# Nanobody recognition of a DUF1844 domain: a residue-by-residue study

The target is a DUF1844 domain-containing protein from a Myxococcales bacterium, and the binder is a nanobody.

Target sequence: MTDQSKTKKSEGSSIDFSGFVLSLAQSAAIDLGDAPHKDTGKVERDLPQAKQTIDILHLLRAKTQGNLDGDETRLLDGLLYQLQISFVEAQQLKK

Starting nanobody, numbered sequentially along the chain rather than by an antibody scheme: QVQLVESGGGLVQAGGSLRLSCAASGLTSDKYVMGWFRQAPGKEREFVAAITSDGITEYADSVKGRFTISRDNSKNTQYLQMNSLKPEDTAVYYCAASLFDFPDRERAYKYWGQGTQVTVSS

In silico complex, binder last:
């Protein structure tokens, strides 16, 4: 009956869209070799996994088109840009 | 295994200066955005200053012209020079590191120090 759930979503959530995409981007950066793994403390590349995570972010960008505010849009676009550059660089080092 | 350790905090009179240091281990700090945040009692943590991997600096409006962030890559350490200190600068100051170029976004910072207290007396 009530629409109060819309007004309370930010209050009851431990994560929002920005936090979600940041978490994914940080995971991709670890798999690109840009930061150490949390559990081992080691820098190890996993380019197939990084590509998969970047593709998920692209999917989110496509599915949320027209639904993001300015801050969310700038964040997601900036993260994708930075990750794509890092991916290309990591591919060149793989050899 | 990444560790950021702040030092240089303390008690200083208004108008005085302090230099904070953030020593990093487990990461090469020149590959990260390195930032400073502060939290006064009863307030939310707020952005103070950051230096990007390319050396671009950004400052909160409240500290522009008084605070200077710098980096010494040979020591894997960054510094925050705080001049013309005011009682309003009293806070715990935190060093942080981010993989992404969003220097004033607290949630973009993955690694955090434990903080150092700065107290500015009138």
């Amino acid at each position: 009956m009530t629409d109060q759930s819309k007004t309370k979503k930010s209050e009851g959530s431990s994560i929002d869209f920005s936090g979600f995409v940041l978490s994914l981007a940080q995971s991709a950066a670890i798999d690109l070799g840009d930061a150490p793994h949390k559990d081992t403390g080691k820098v190890e590349r996993d380019l197939p996994q990084a590509k998969q995570t970047i593709d998920i972010l692209h999917l989110l960008r496509a599915k949320t088109q027209g639904n993001l505010d300015g801050d969310e849009t700038r964040l997601l676009d900036g993260l994708l840009y930075q990750l794509q550059i890092s991916f290309v660089e990591a591919q060149q080092l793989k050899k | 295994q990444v560790q950021l350790v702040e030092s240089g905090g303390g008690l200083v009179q208004a108008g005085g200066s302090l230099r904070l240091s953030c020593a990093a281990s487990g990461l090469t700090s020149d590959k990260y955005v390195m930032g400073w945040f502060r939290q006064a009692p009863g307030k939310e943590r707020e952005f103070v200053a950051a230096i990007t991997s390319d050396g671009i600096t950004e400052y909160a409006d409240s500290v522009k012209g008084r605070f200077t962030i710098s980096r010494d890559n040979s020591k894997n350490t960054q510094y925050l020079q705080m001049n013309s200190l005011k009682p309003e600068d009293t806070a715990v100051y935190y060093c942080a590191a981010s993989l992404f170029d969003f220097p004033d976004r607290e949630r973009a910072y993955k690694y955090w120090g434990q903080g150092t207290q700065v107290t500015v007396s009138s």

Structures and outcomes alike are computed by a structure prediction model, not measured, and may not reflect real binding.

## CDR3 positions 107, 100 and 110

The first variant is R107V. Arg107 sits in CDR3, the nanobody's longest binding loop, and forms a salt bridge with the target's Asp16. The replacement exchanges a long, positively charged side chain for a short, greasy one.

The variant is a poorer predicted binder, so the working design remains the starting sequence. Val107 packs on the target's Leu22, Ala25 and Gln26, and its backbone hydrogen-bonds to Gln26, but the whole pose shifts. Elsewhere, the binder's Leu99 loses Ala35, Asp101 loses its backbone hydrogen bond to Gln82, and Arg105 loses Leu75. The likely reason is charge: valine cannot pair with Asp16, and its new nonpolar contacts do not seem to make up for that.

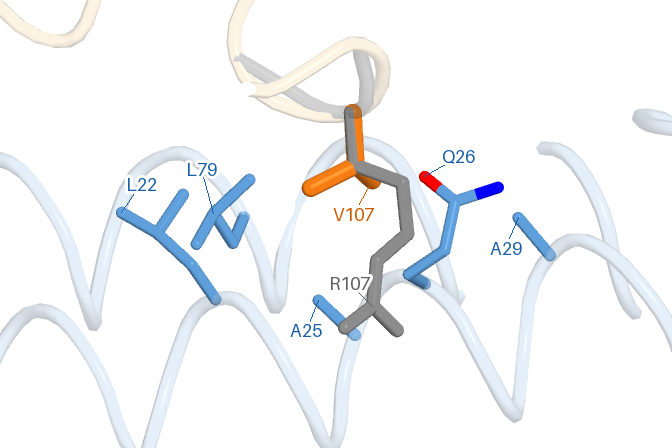
R107V, with the old side chain in gray, the new one in orange and the target's Leu22, Ala25, Gln26, Ala29 and Leu79 in blue; the old binder is laid onto the new pose. Dashes in these pictures mark polar contacts in a single prediction; a bond that most other predictions lack is treated as absent in the text.

The next variant is F100I, also in CDR3. In the working design, Phe100 lies against the target's Ala25, Gln26, Leu79, Gln82 and Leu83, a largely nonpolar patch on its helices. Isoleucine is nonpolar too, but smaller and without a ring.

Predicted binding is much weaker, and the replacement is not kept. The model no longer settles on a reliable arrangement of the two proteins, so no new contacts can be read for Ile100. Since greasiness is retained, the loss may reflect the missing aromatic ring.

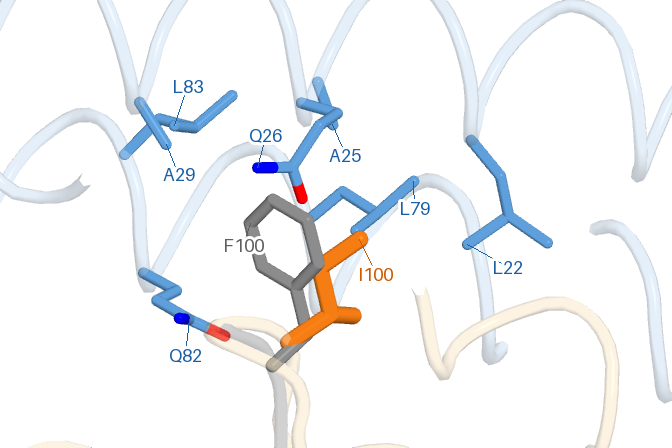
F100I against the target's Leu22, Ala25, Gln26, Ala29, Leu79, Gln82 and Leu83.

Towards the end of CDR3 comes K110Y. Lys110 makes only slight contact with the target's Gln26 and Ile30. Tyrosine replaces its flexible, charged chain with a broad aromatic one.

This variant is expected to help by a large margin, and Tyr110 is carried forward in the working design. It packs on Gln26, Ile30 and Lys38. Nearby, Gln1 and Val2 gain backbone-to-backbone hydrogen bonds with Thr40 and Lys38, and the side chain of Tyr111 bonds to the backbone of Pro36, while Tyr32 gives up its bond to the backbone of Asp34. One plausible reason is that an uncharged side chain sits more comfortably than lysine beside the target's own Lys38.

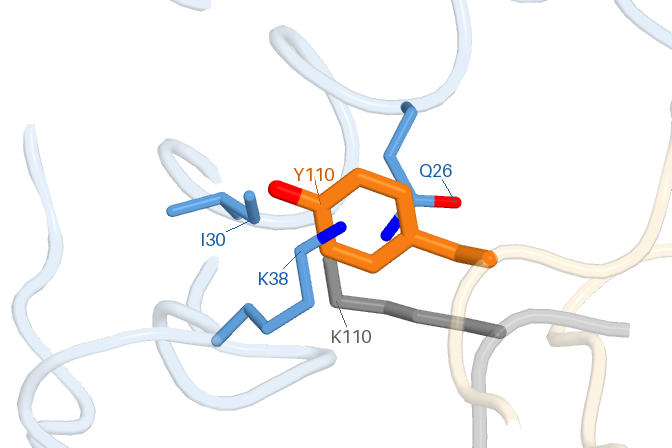
K110Y beside the target's Gln26, Ile30 and Lys38.

## CDR3 positions 107, 100, 106 and 108

With Tyr110 in place, R107K returns to the residue that bridges to Asp16. Lysine is also long and positively charged, but it carries a different charged group from arginine.

The two designs are predicted to bind about equally well, and Arg107 stays. Lys107 keeps the salt bridge with Asp16. Taken with the poorer prediction for valine, this suggests that positive charge matters more here than the exact shape of the group carrying it.

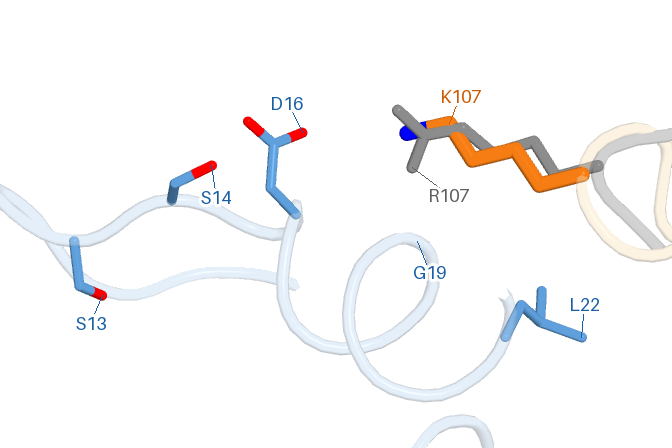
R107K near the target's Ser13, Ser14, Asp16, Gly19 and Leu22.

F100Y tests a close relative of phenylalanine. Phe100 now packs on Ala25, Gln26 and Leu79; tyrosine keeps the ring and adds a hydroxyl group.

The variant scores below the working design in the predictions, which therefore keeps Phe100. The side chain of Tyr100 hydrogen-bonds to the backbone of Ala25 and packs on Ala25, Leu79 and Gln82. Arg105 gains a hydrogen bond to Ser18, but Phe102 loses Gly78. An added polar group may fit this mostly nonpolar patch less well, even when it finds a hydrogen-bonding partner.

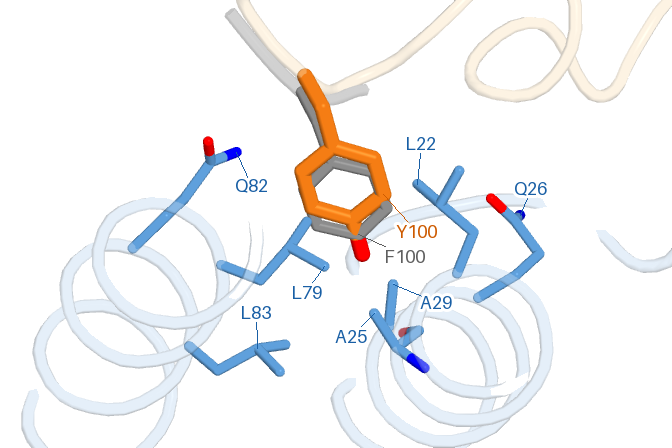
F100Y with the target's Leu22, Ala25, Gln26, Ala29, Leu79, Gln82 and Leu83.

F100A cuts the same side chain back to a single methyl group. What is at stake is the packing of Phe100 on Ala25, Gln26 and Leu79.

The replacement is expected to hurt badly, and it is dropped. No dependable pose emerges, so there are no new contacts to interpret. Alanine is probably too small to fill the space that the phenyl ring occupies.

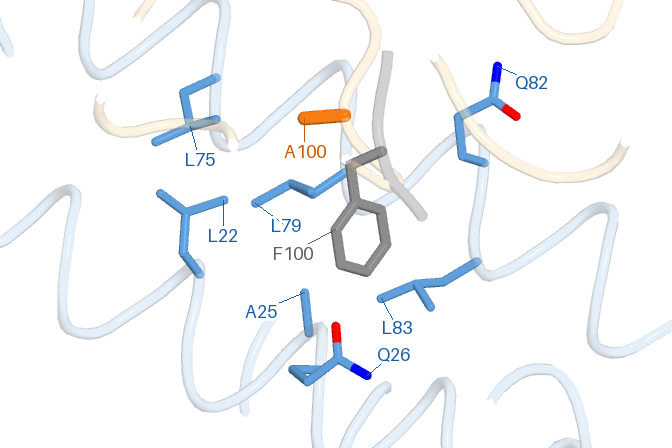
F100A with the target's Leu22, Ala25, Gln26, Leu75, Leu79, Gln82 and Leu83.

A paired variant, F100D with E106R, puts a negative charge at position 100 and reverses the charge at 106. Phe100 has the packing just described, whereas Glu106, also in CDR3, has no steady contact with the target.

Together the replacements give a far poorer predicted binder, and neither is carried forward. The model does not place the pair reliably. A charged, ringless residue at 100 is a likely contributor, given the nonpolar surroundings, but the pair cannot show how much Arg106 adds to the damage.

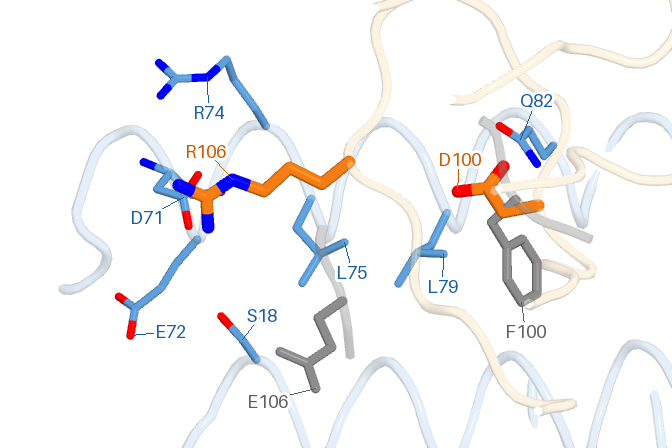
F100D and E106R, laid onto the earlier design's pose, with the target's Ser18, Asp71, Glu72, Arg74, Leu75, Leu79 and Gln82.

A108V makes a small CDR3 side chain bulkier. Ala108 lies near the target's Leu22 and only grazes it.

Predicted binding is weaker, so Ala108 is retained. Val108 does pack on Leu22, and Phe102 gains a contact with Arg74. Arg105 packs on Asp71 but also comes close to the like-charged Arg74, and Val2 loses its backbone bond with Lys38. The extra bulk may disturb the surrounding fit by more than the contact with Leu22 repays.

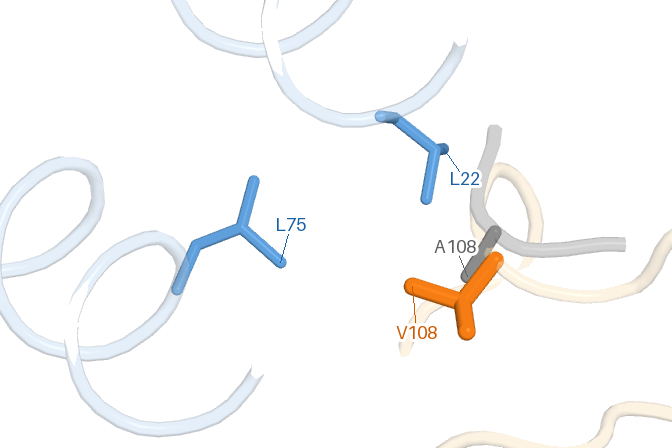
A108V beside the target's Leu22 and Leu75.

F100K places a long, positively charged chain where Phe100 packs on Ala25, Gln26 and Leu79. Lysine has reach, but no ring.

The result is a much poorer predicted binder, and the working design is unchanged. Once again the model finds no trustworthy pose. Length alone does not appear to replace an aromatic ring here, and a charge is probably unwelcome against the nonpolar patch.

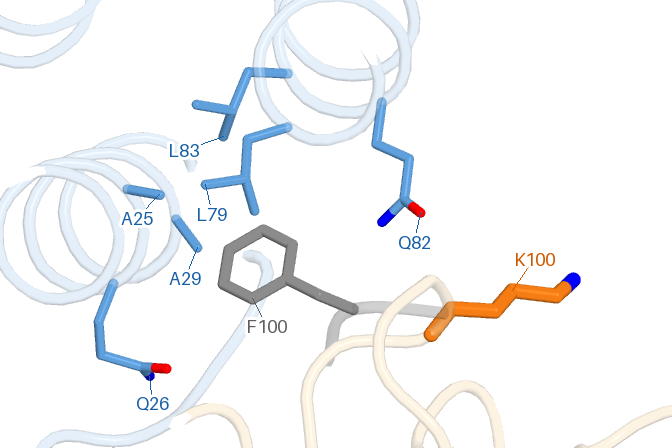
F100K, laid onto the earlier design's pose, with the target's Ala25, Gln26, Ala29, Leu79, Gln82 and Leu83.

## CDR3 positions 105 and 102

R105Y changes a residue with two roles. Arg105 forms a salt bridge with the target's Asp71 and packs on Leu75. Tyrosine gives up the charge and brings an aromatic ring.

The variant scores above the working design in the predictions, and Tyr105 joins Tyr110 in it. The new side chain packs on Leu22 and Leu75. In CDR1, Tyr32 regains its side-chain bond to the backbone of Asp34 and packs on Ala35, while Leu99 reaches Gln26. The ring's affinity for the two leucines may outweigh the lost salt bridge.

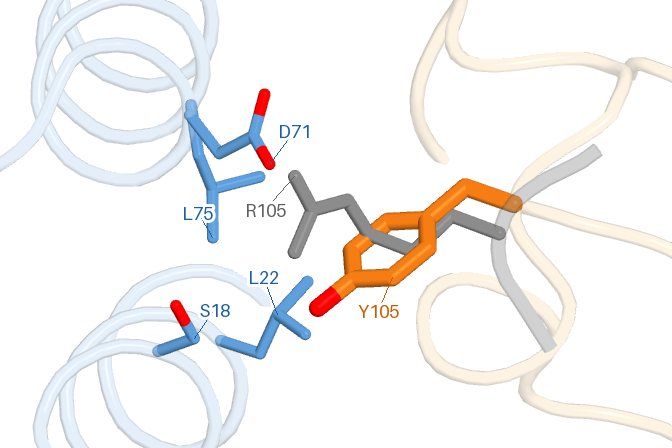
R105Y with the target's Ser18, Leu22, Asp71 and Leu75.

F102W enlarges another aromatic residue in CDR3. Phe102 packs on the target's Leu75, Gly78 and Leu79; tryptophan is still aromatic, but considerably bigger.

The replacement is expected to hurt severely, so Phe102 remains. Trp102 holds Leu75 and Gly78 but loses Leu79. The effects spread: Tyr32 loses Ala35, Phe100 loses Gln82, and Leu99 exchanges Gln26 for Asp34. Tryptophan is probably too large for the space that phenylalanine fills.

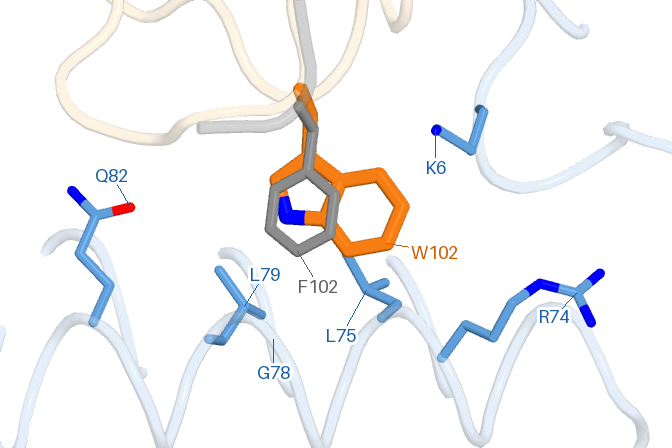
F102W with the target's Lys6, Arg74, Leu75, Gly78, Leu79 and Gln82.

## Where CDR1 meets the end of CDR3

Y32F and Y110L are made together. Tyr32, in CDR1, hydrogen-bonds through its side chain to the backbone of Asp34 and packs on Ala35. Tyr110 packs on Gln26, Ile30 and Lys38. The first replacement removes a hydroxyl group, and the second removes a ring.

Predicted binding is essentially unchanged, and the working design keeps both tyrosines. Phe32 still packs on Ala35 but lacks the bond to Asp34, while Leu110 only brushes Gln26. Leu99 trades Gln26 for Asp34, and Tyr111 loses its packing on Pro36 and Lys38. The contacts lost do not explain the level outcome; as a pair, the replacements could also mask opposing effects.

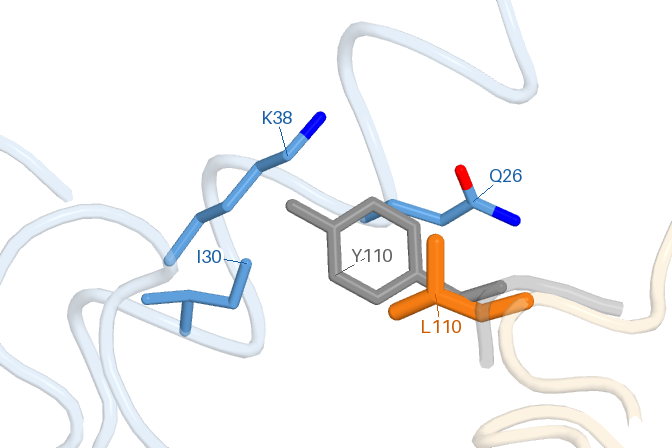
Y110L beside the target's Gln26, Ile30 and Lys38.

Y32K tests position 32 alone. It replaces the ring that packs on Ala35 and bonds to the backbone of Asp34 with a flexible, positively charged chain.

This variant is predicted to bind about as well as the working design, which is not altered. Lys32 keeps both contacts, although Tyr111 no longer packs on Pro36. The preserved contacts offer a simple reason for the even result, and they suggest that an aromatic ring is not essential at this position.

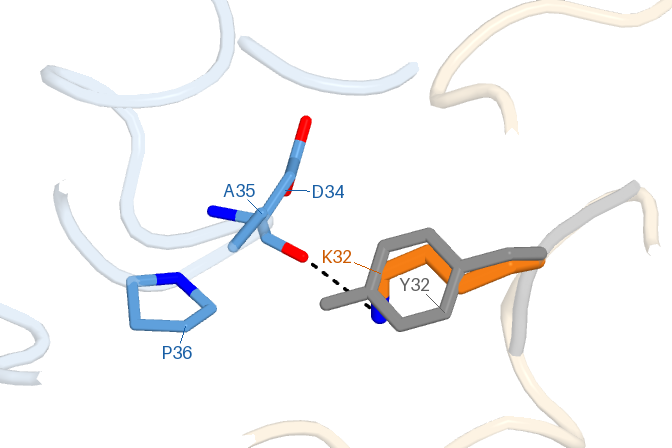
Y32K near the target's Asp34, Ala35 and Pro36.

Y110V likewise takes one position by itself. Tyr110 packs on Gln26, Ile30 and Lys38, and valine is uncharged but far smaller.

No clear difference in predicted binding appears, and Tyr110 stays. Val110 touches only Gln26. Tyr32 loses Ala35, Tyr105 loses Leu22, and Tyr111 loses its bond to the backbone of Pro36. Position 110 seems not to depend on a large ring, which fits the idea that being uncharged matters more.

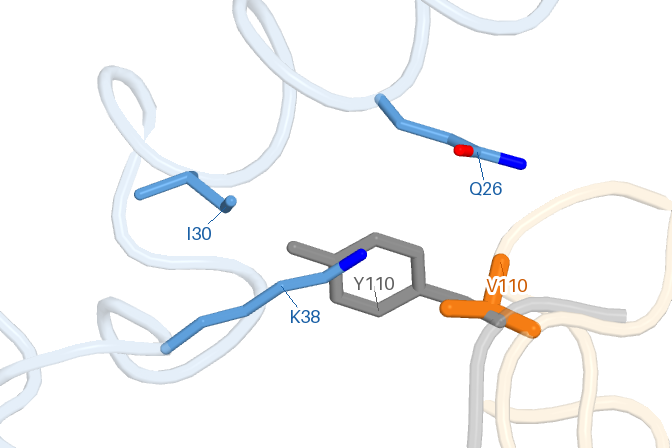
Y110V beside the target's Gln26, Ile30 and Lys38.

The next pair is Y32S with D101N. Tyr32 has its contacts with Asp34 and Ala35, while Asp101, in CDR3, makes a hydrogen bond to Gln82 through its backbone. Serine is much smaller than tyrosine, and asparagine is close to aspartate in size but uncharged.

Together they make a better predicted binder, and both are carried forward. Ser32 has no lasting contact with the target, and Asn101 keeps the backbone bond to Gln82. Around them, Lys31 gains a salt bridge with Glu89, Leu99 exchanges Gln26 for Asp34, and Tyr111 hydrogen-bonds to Gln26. Tyr105 loses Leu22, and Tyr110 loses Ile30. The new salt bridge may contribute, but the gain cannot be assigned to either replacement.

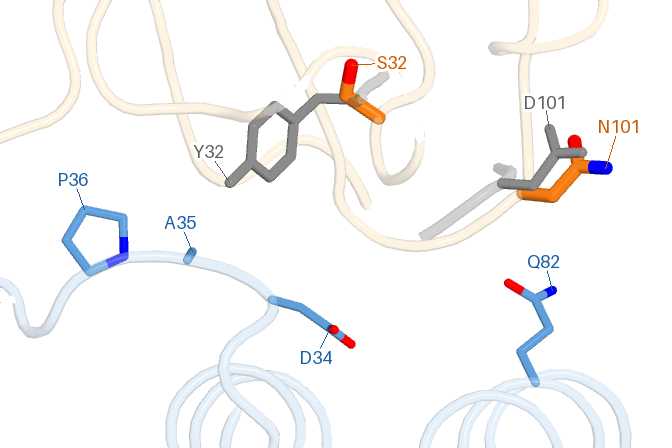
Y32S and D101N with the target's Asp34, Ala35, Pro36 and Gln82.

K31R and Y110Q are also paired. Lys31, in CDR1, packs on Asp34 and forms salt bridges with Asp34 and Glu89; Tyr110 now packs on Gln26. Arginine preserves the positive charge, and glutamine is polar but uncharged.

The predictions put this variant level with the working design, so neither replacement is adopted. Arg31 keeps both salt bridges and adds packing and a hydrogen bond to Ser86. Gln110 still packs on Gln26. Thr28 gains side-chain bonds to the backbones of Gly33, Asp34 and Ala35, but Phe100 loses Gln82 and Tyr111 loses its bond to Gln26. Retained charge at 31 may help to explain the even result, though a pair cannot separate the two effects.

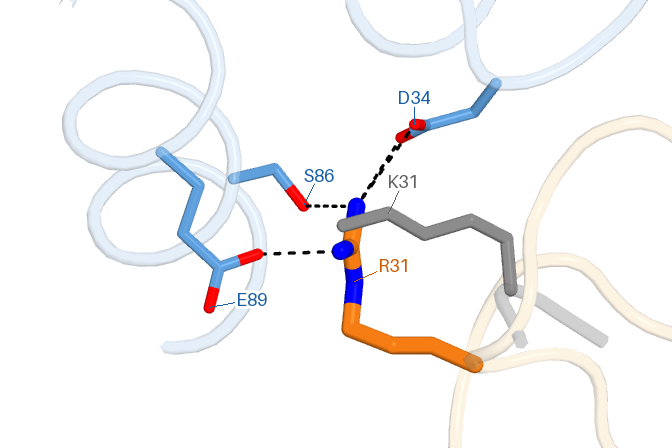
K31R with the target's Asp34, Ser86 and Glu89.

## The final interface

The best design overall is the working design carrying K110Y, R105Y, Y32S and D101N. It is predicted to bind far better than the starting nanobody, with a confidently modelled interface.

Final design: QVQLVESGGGLVQAGGSLRLSCAASGLTSDKSVMGWFRQAPGKEREFVAAITSDGITEYADSVKGRFTISRDNSKNTQYLQMNSLKPEDTAVYYCAASLFNFPDYERAYYYWGQGTQVTVSS

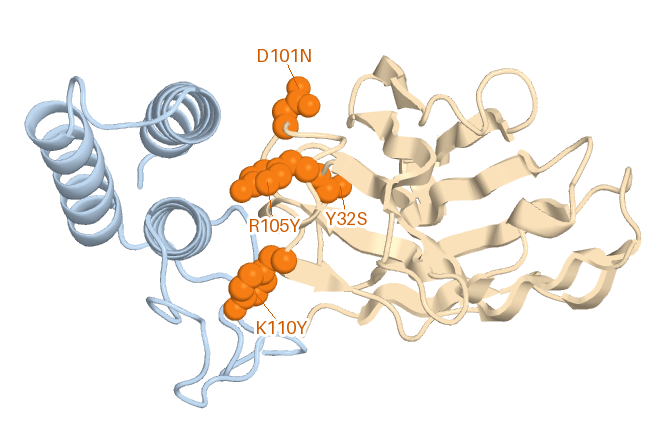
The whole final complex, with the target in pale blue, the binder in pale orange and the side chains that differ from the start as orange spheres.

## What this target wants from a binder

The predictions favor a CDR3 that sets aromatic rings against the target's helices. Position 100 is the most demanding: phenylalanine suits the patch around Ala25, Leu79 and Leu83, tyrosine is poorer, and isoleucine, alanine and lysine fail badly, as does aspartate when paired with E106R. Position 102 also favors phenylalanine, while tryptophan appears too large. At 105, tyrosine is preferred to arginine, with Leu75 as its lasting partner.

Charge matters at the edges. Position 107 wants a positive side chain to pair with Asp16, and either arginine or lysine serves. In CDR1, a positive residue at 31 can pair with Asp34 and Glu89, although arginine was tried there only alongside another change.

Other positions call for restraint. At 110, the predictions favor replacing lysine with tyrosine; valine does about as well, and leucine and glutamine hold up within pairs, so an uncharged residue seems to matter more than a ring. Position 108 favors small alanine over valine. Position 32 tolerates lysine, and serine there is favorable together with asparagine at 101, though which of the two helps remains open. What to avoid is clearest at the center: do not shrink, charge or overfill the phenylalanine sites, and do not give up the positive charge facing Asp16.